The target is a PIN domain-containing protein from the Terrabacteria group.

Target sequence: MILLMDTHTFIWYVTYDSKLSNPVTKLINDENNQIFLSIASIWEMGIKQSLGKLRFNLPLEMFITQQLNNNDFNVLDIKISHISVISQLPLHHRDPFDRMLIAQAIAENLPILSADTIFDAYPIQRLW

Starting minibinder sequence: SRDKYKAEHSEKIIRTLQRKQREGESIEPETLKNLLAILKENLDLLDPESRKAAQQLIEEFEGQ

Folding the sequences together gives this model.
């Protein structure tokens, strides 16, 4: 399967946090799955670090690159088509980073690995 | 616990390295170093069969 992580799912996976569900852990650990991290999630982590709300033991760029390479994660870039989808999204979710993830999941037809049940209000497949 | 997730992650790393070795797929040297370091750190968390597999991978990649 080709799967998109939300930002919290990535953070919980790389920090071994028990908030990650067992089904999602198995999906990420299955070598037959292609796992994507959105550039929007990387951007969100940069913002959180600048606000003192997120810290890793390495500079952010080094940490992200290391995790992408160590786990064979792929980066999902933002396209104009993704931005176009955002403009049409109902306002169930108001967080601009989460709205980009929803838009990418719709536009690319990707299931999203997320604990956030608000995502169920949109035409996407949420796995948890 | 974190130990369970560390063990599961290490088991994935073992399977990935074994597959790449079997298929002759190259591994970026810095990535290989990092993966072996994770296995070394977590050896005591693995069941005996997985621990032996991890030790063999460490020996093969670092000893040659």
């Amino acid at each position: 399967m080709i799967l998109l992580m939300d930002t919290h799912t990535f953070i919980w996976y790389v920090t071994y946090d028990s908030k990650l569900s067992n089904p999602v852990t198995k999906l990420i650990n299955d070598e037959n799955n292609q796992i994507f991290l959105s550039i929007a999630s990387i951007w969100e982590m940069g913002i959180k670090q600048s606000l003192g709300k997120l810290r890793f033991n390495l500079p952010l760029e080094m940490f992200i690159t290391q995790q992408l390479n160590n786990n064979d994660f792929n980066v999902l870039d933002i396209k104009i088509s993704h931005i176009s989808v955002i403009s049409q999204l109902p306002l169930h979710h108001r967080d601009p980073f989460d709205r980009m993830l929803i838009a990418q999941a719709i536009a690319e037809n990707l299931p999203i690995l997320s604990a956030d049940t608000i995502f169920d209000a949109y035409p996407i497949q949420r796995l948890w | 616990s974190r130990d369970k997730y560390k063990a599961e992650h290490s088991e994935k790393i073992i399977r990935t390295l074994q597959r790449k070795q079997r298929e002759g797929e190259s591994i970026e040297p810095e990535t290989l170093k990092n993966l072996l370091a994770i296995l070394k750190e977590n050896l005591d968390l693995l069941d005996p069969e997985s621990r032996k597999a991890a030790q063999q991978l460490i020996e093969e990649f670092e000893g040659q």

All structures and changes in binding described here come from prediction, not measurement.

## Design 1: L35S

Leu35, on the binder's second helix, rests against target Asn70. What happens when serine replaces it?

Predicted binding is greatly reduced, and the binder can no longer be placed reliably. Serine may be too small and polar to cover Asn70. The starting design remains the current lead.

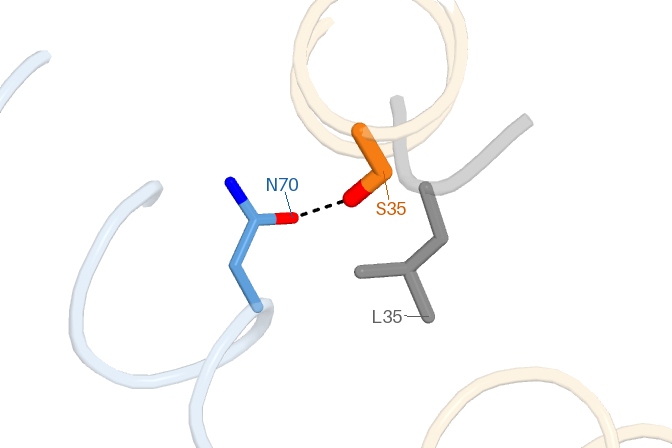
L35S beside target Asn70, with the old side chain gray, the new one orange and the target blue. These views use one predicted model apiece and draw its polar contacts as dashes; the discussion ignores those that don't recur across predictions.

## Design 2: R2L

Arg2, on the binder's first helix, lies against target Tyr16 and hydrogen-bonds to the backbone of target Thr15. How does leucine compare?

It ranks lower, so Arg2 stays. Leucine still meets Tyr16, but its side chain cannot form the hydrogen bond, and binder Tyr5 loses contact with target Asp17. Either loss could contribute.

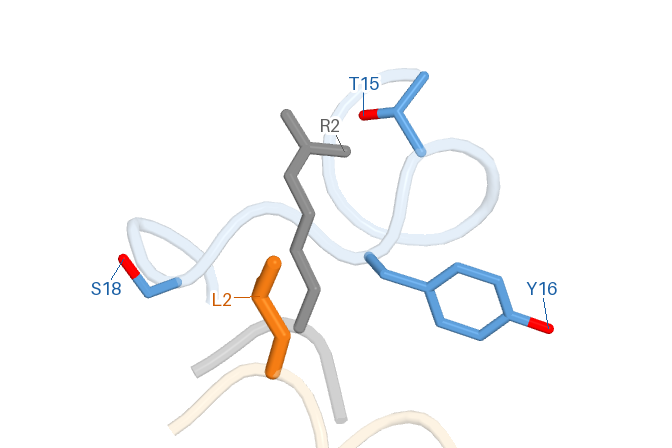
R2L with target Thr15, Tyr16 and Ser18.

## Design 3: L35V

What if binder Leu35, which contacts target Asn70, becomes valine?

This mutation is expected to help, and the design becomes the current lead. Valine keeps the Asn70 contact, and binder Lys20 gains a salt bridge to target Asp72. Meanwhile, binder Tyr5 loses its contacts with target Asp17 and Asn22, and binder Asn34 leaves target Gln66. A shorter nonpolar side chain may let the binder settle differently.

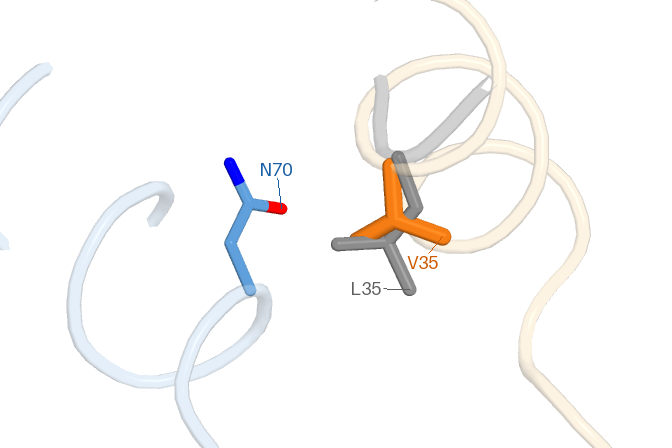
L35V next to target Asn70.

## Design 4: T16M

Thr16, on the binder's first helix, only grazes target Glu31 and Asp72. What does methionine do here?

Predicted binding improves, and T16M joins the current lead. Met16 lies against Asp72, binder Arg19 forms a salt bridge to that same residue, and binder Lys12 gains contact with target Asn71. Methionine's longer reach probably fills space that threonine leaves open.

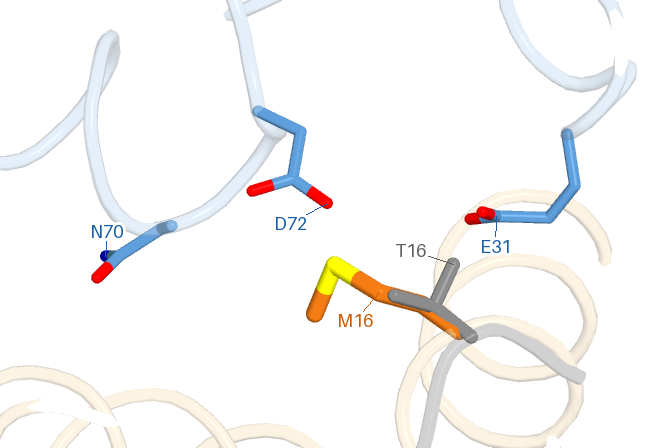
T16M with target Glu31, Asn70 and Asp72.

## Design 5: E30Q

Glu30, on the binder's second helix, makes no lasting contact with the target. Does swapping it for neutral glutamine matter?

Predicted binding is essentially unchanged, and the mutation is not kept. Glutamine also fails to engage the target, which likely explains the indifference.

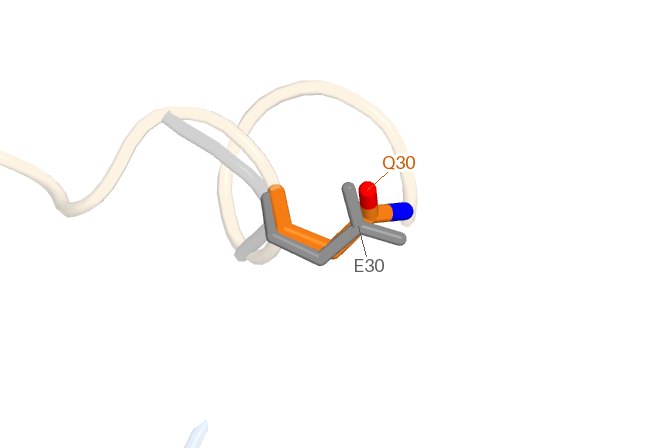
E30Q, with no target residue near enough to draw.

## Design 6: K12L

Lys12, on the binder's first helix, hydrogen-bonds to the target backbone at Ile28 and Asn71 and lies against target Asn29 and Asn71. How does leucine fare?

The design ranks far lower and is set aside. No dependable bound arrangement emerges, plausibly because leucine lacks the amino group that lysine offers to backbone carbonyls.

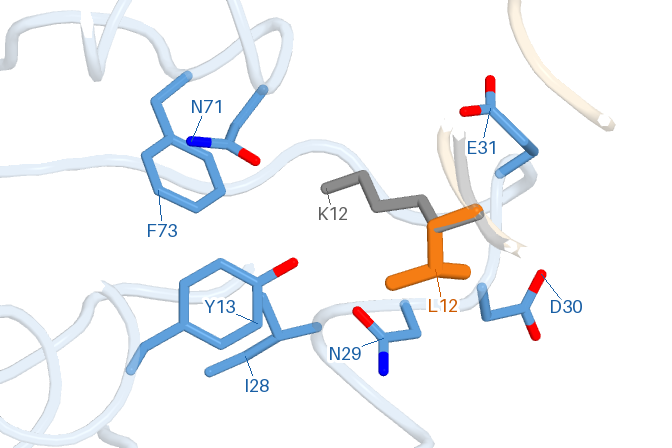
K12L among target residues including Ile28, Asn29 and Asn71.

## Design 7: H9V

His9, on the binder's first helix, nestles against target Tyr13 and Tyr16 and hydrogen-bonds to target Tyr16 and Asn71. What is the effect of valine?

The predicted effect is strongly negative, so His9 stays. The binder's position becomes uncertain. Valine has neither a flat ring nor polar side-chain atoms, so it probably sacrifices both packing and hydrogen bonds.

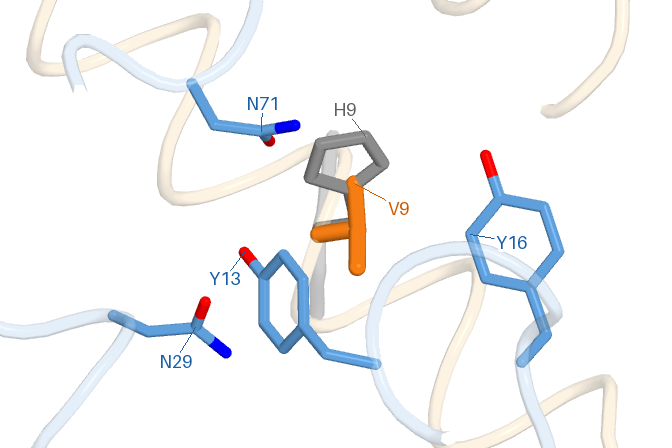
H9V with target Tyr13, Tyr16, Asn29 and Asn71.

## Design 8: K12E

Binder Lys12 donates hydrogen bonds to the backbone of target Ile28 and Asn71. What follows when glutamate reverses its charge?

Binding is predicted to be much weaker, with no trustworthy placement of the binder, and Lys12 is retained. A carboxylate cannot donate those bonds and may also be repelled by nearby target Glu31.

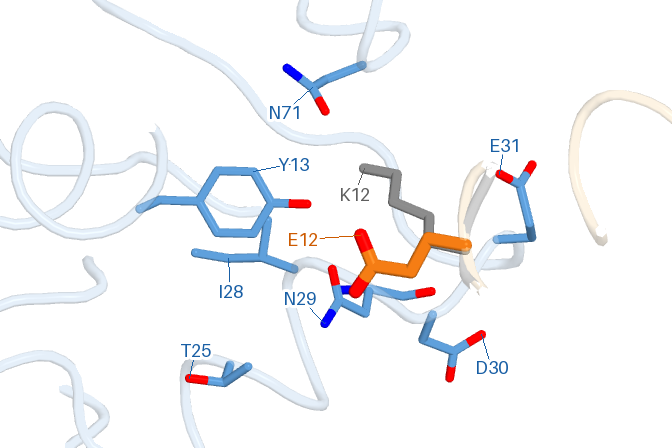
K12E near target Ile28, Asn29, Glu31 and Asn71.

## Design 9: V35H

In the current lead, binder Val35 sits against target Asn70. How does histidine compare?

It ranks far lower, and valine stays. Histidine touches Asn70 and even hydrogen-bonds to its backbone. However, binder Lys12 and Thr31 lose their packing against target Asn71 and Asn69, respectively, and binder Arg19 loses its salt bridge to target Asp72. The bulkier ring seems to gain a local bond at the expense of the wider fit.

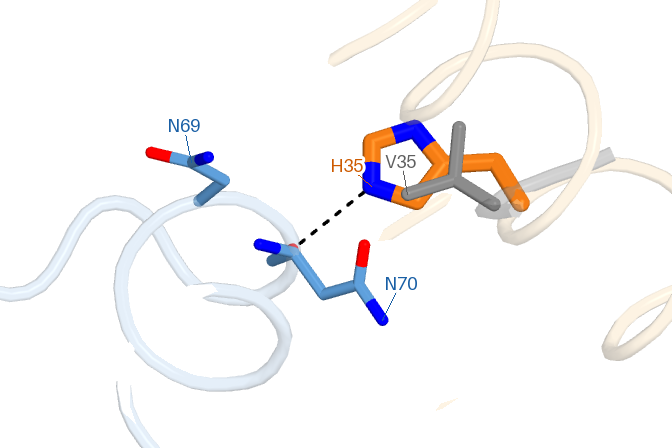
V35H beside target Asn69 and Asn70.

## Design 10: K12W

Suppose binder Lys12, which reaches target Ile28, Asn29 and Asn71, becomes tryptophan. What is the result?

The mutation is expected to hurt badly and is dropped. The modelled complex is unreliable. A large, rigid ring probably cannot reach the backbone the way a slender, flexible lysine does.

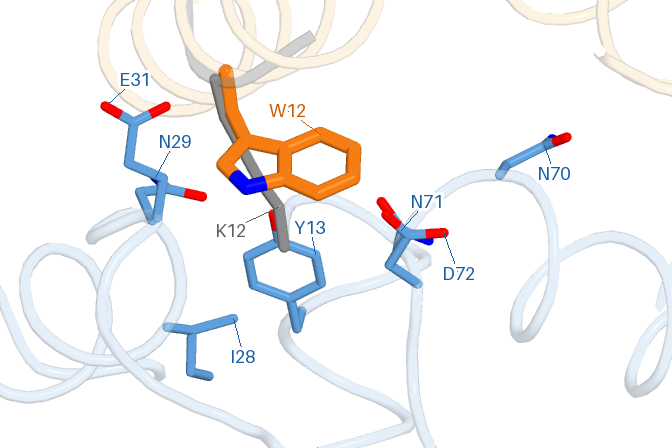
K12W near target Tyr13, Ile28, Asn29 and Asn71.

## Design 11: K6W

Lys6, on the binder's first helix, leans on target Tyr16. What happens with tryptophan in its place?

Predicted binding is sharply reduced, so Lys6 remains. There is no convincing bound structure to explain why. Although aromatic rings can stack, tryptophan may simply be too bulky for this spot.

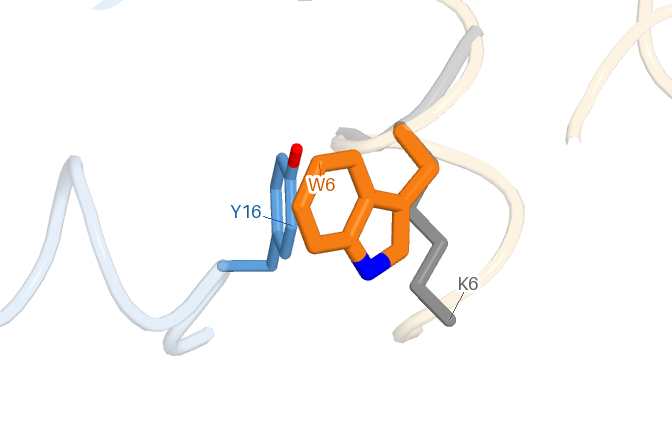
K6W next to target Tyr16.

## Design 12: Y5L

Tyr5, on the binder's first helix, contacts target Tyr16, Ser18 and Thr25 and hydrogen-bonds to the backbone of target Leu20. How does leucine do here?

The design is predicted to bind more tightly and becomes the current lead. Leu5 fits against target Tyr16, Asp17 and Thr25. The Leu20 hydrogen bond is gone, as is one between binder Lys4 and target Asn22. The contacts alone do not explain the gain, though a smaller nonpolar group may sit more comfortably.

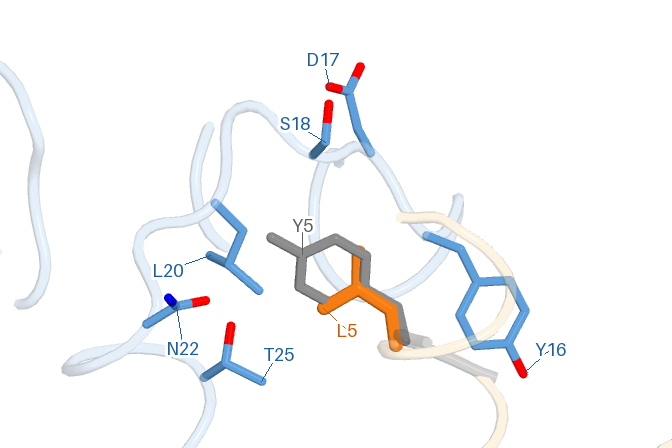
Y5L with target Tyr16, Asp17, Ser18, Leu20, Asn22 and Thr25.

## Design 13: M16K

Binder Met16 rests on target Asp72. What does a positively charged lysine change?

The design ranks about the same, so Met16 stays. Lysine keeps the contact and adds a salt bridge to Asp72, but binder Arg19 and Lys20 lose theirs. The new charge apparently replaces existing pairings without adding to them.

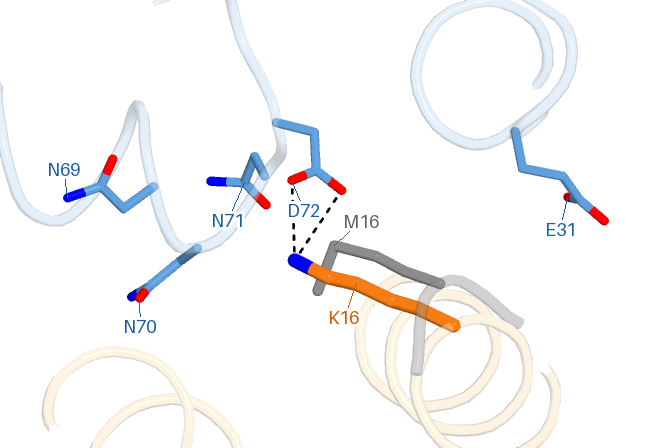
M16K near target Glu31, Asn70 and Asp72.

## Design 14: R15T

In the current lead, Arg15 on the binder's first helix hydrogen-bonds to the backbone of target Asn29. What if it becomes threonine?

The predicted effect is large and negative, and Arg15 is kept. The binder has no well-defined position on the target. Threonine is probably too short to reach that backbone, and its branched side chain is also less suited to a helix.

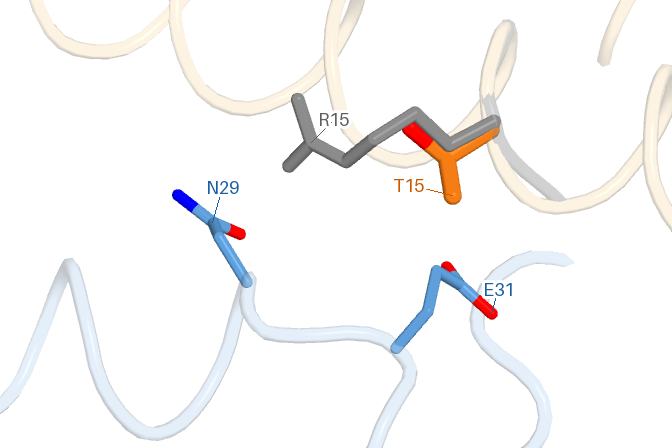
R15T with target Asn29 and Glu31.

## Design 15: E28Q

Glu28, in a binder loop, just brushes target Asn69. How does glutamine compare?

Predicted binding is about the same, and the current lead stands. Glutamine makes no persistent target contact, suggesting that this position contributes little to the interface.

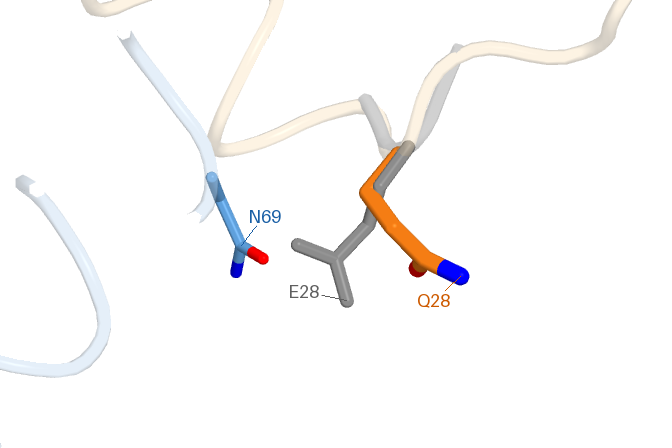
E28Q near target Asn69.

## Design 16: H9M

Binder His9 touches target Tyr13 and Tyr16 while hydrogen-bonding to target Tyr16 and Asn71. What comes of substituting flexible methionine?

The design ranks far lower and cannot be positioned with confidence, so histidine stays. Together with the valine result, this suggests that nonpolar contact cannot replace histidine's ring shape and hydrogen bonds.

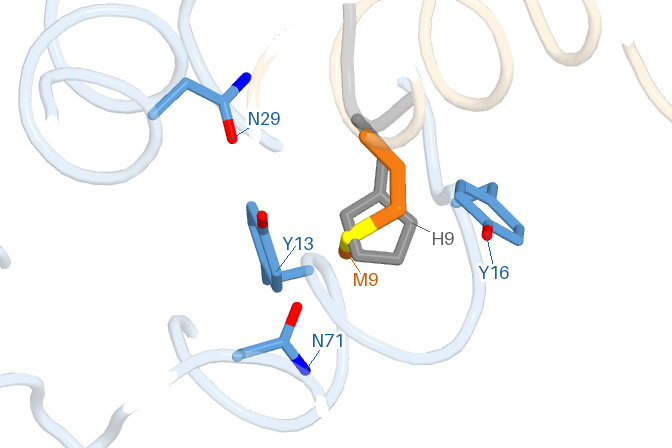
H9M with target Tyr13, Tyr16, Asn29 and Asn71.

## The final design and what the target wants

The best design carries Y5L/T16M/L35V. It ranks far higher than the start, and its interface is predicted with confidence.

Final sequence: SRDKLKAEHSEKIIRMLQRKQREGESIEPETLKNVLAILKENLDLLDPESRKAAQQLIEEFEGQ

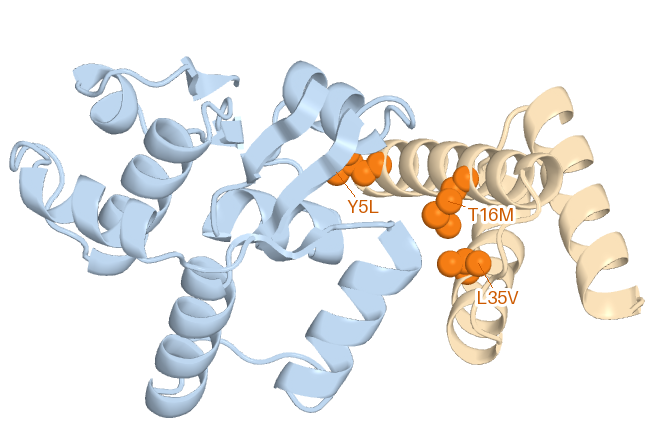
The final complex, with the target pale blue, the binder pale orange and the Y5L/T16M/L35V side chains as orange spheres.

The predictions favor keeping the polar anchors on the binder's first helix: His9 against target Tyr13, Tyr16 and Asn71, Lys12 reaching the target backbone at Ile28 and Asn71, and Arg15 reaching it at Asn29. Every replacement tried at these positions greatly reduces predicted binding. Beside target Tyr16, binder Arg2 is preferred to leucine, and binder Lys6 is strongly preferred to tryptophan.

Around those anchors, the predictions favor nonpolar side chains of suitable size: leucine at binder position 5 against target Tyr16, Asp17 and Thr25, and compact valine at 35 against target Asn70. Binder position 16 benefits from a long side chain that reaches target Asp72, with methionine and lysine ranking alike.

They argue against serine or histidine at binder position 35, tryptophan at 6 or 12, and giving up the anchors' hydrogen bonds. Neutralizing binder Glu28 or Glu30 brings no predicted gain, nor does adding a positive charge near target Asp72, which binder Arg19 and Lys20 already engage.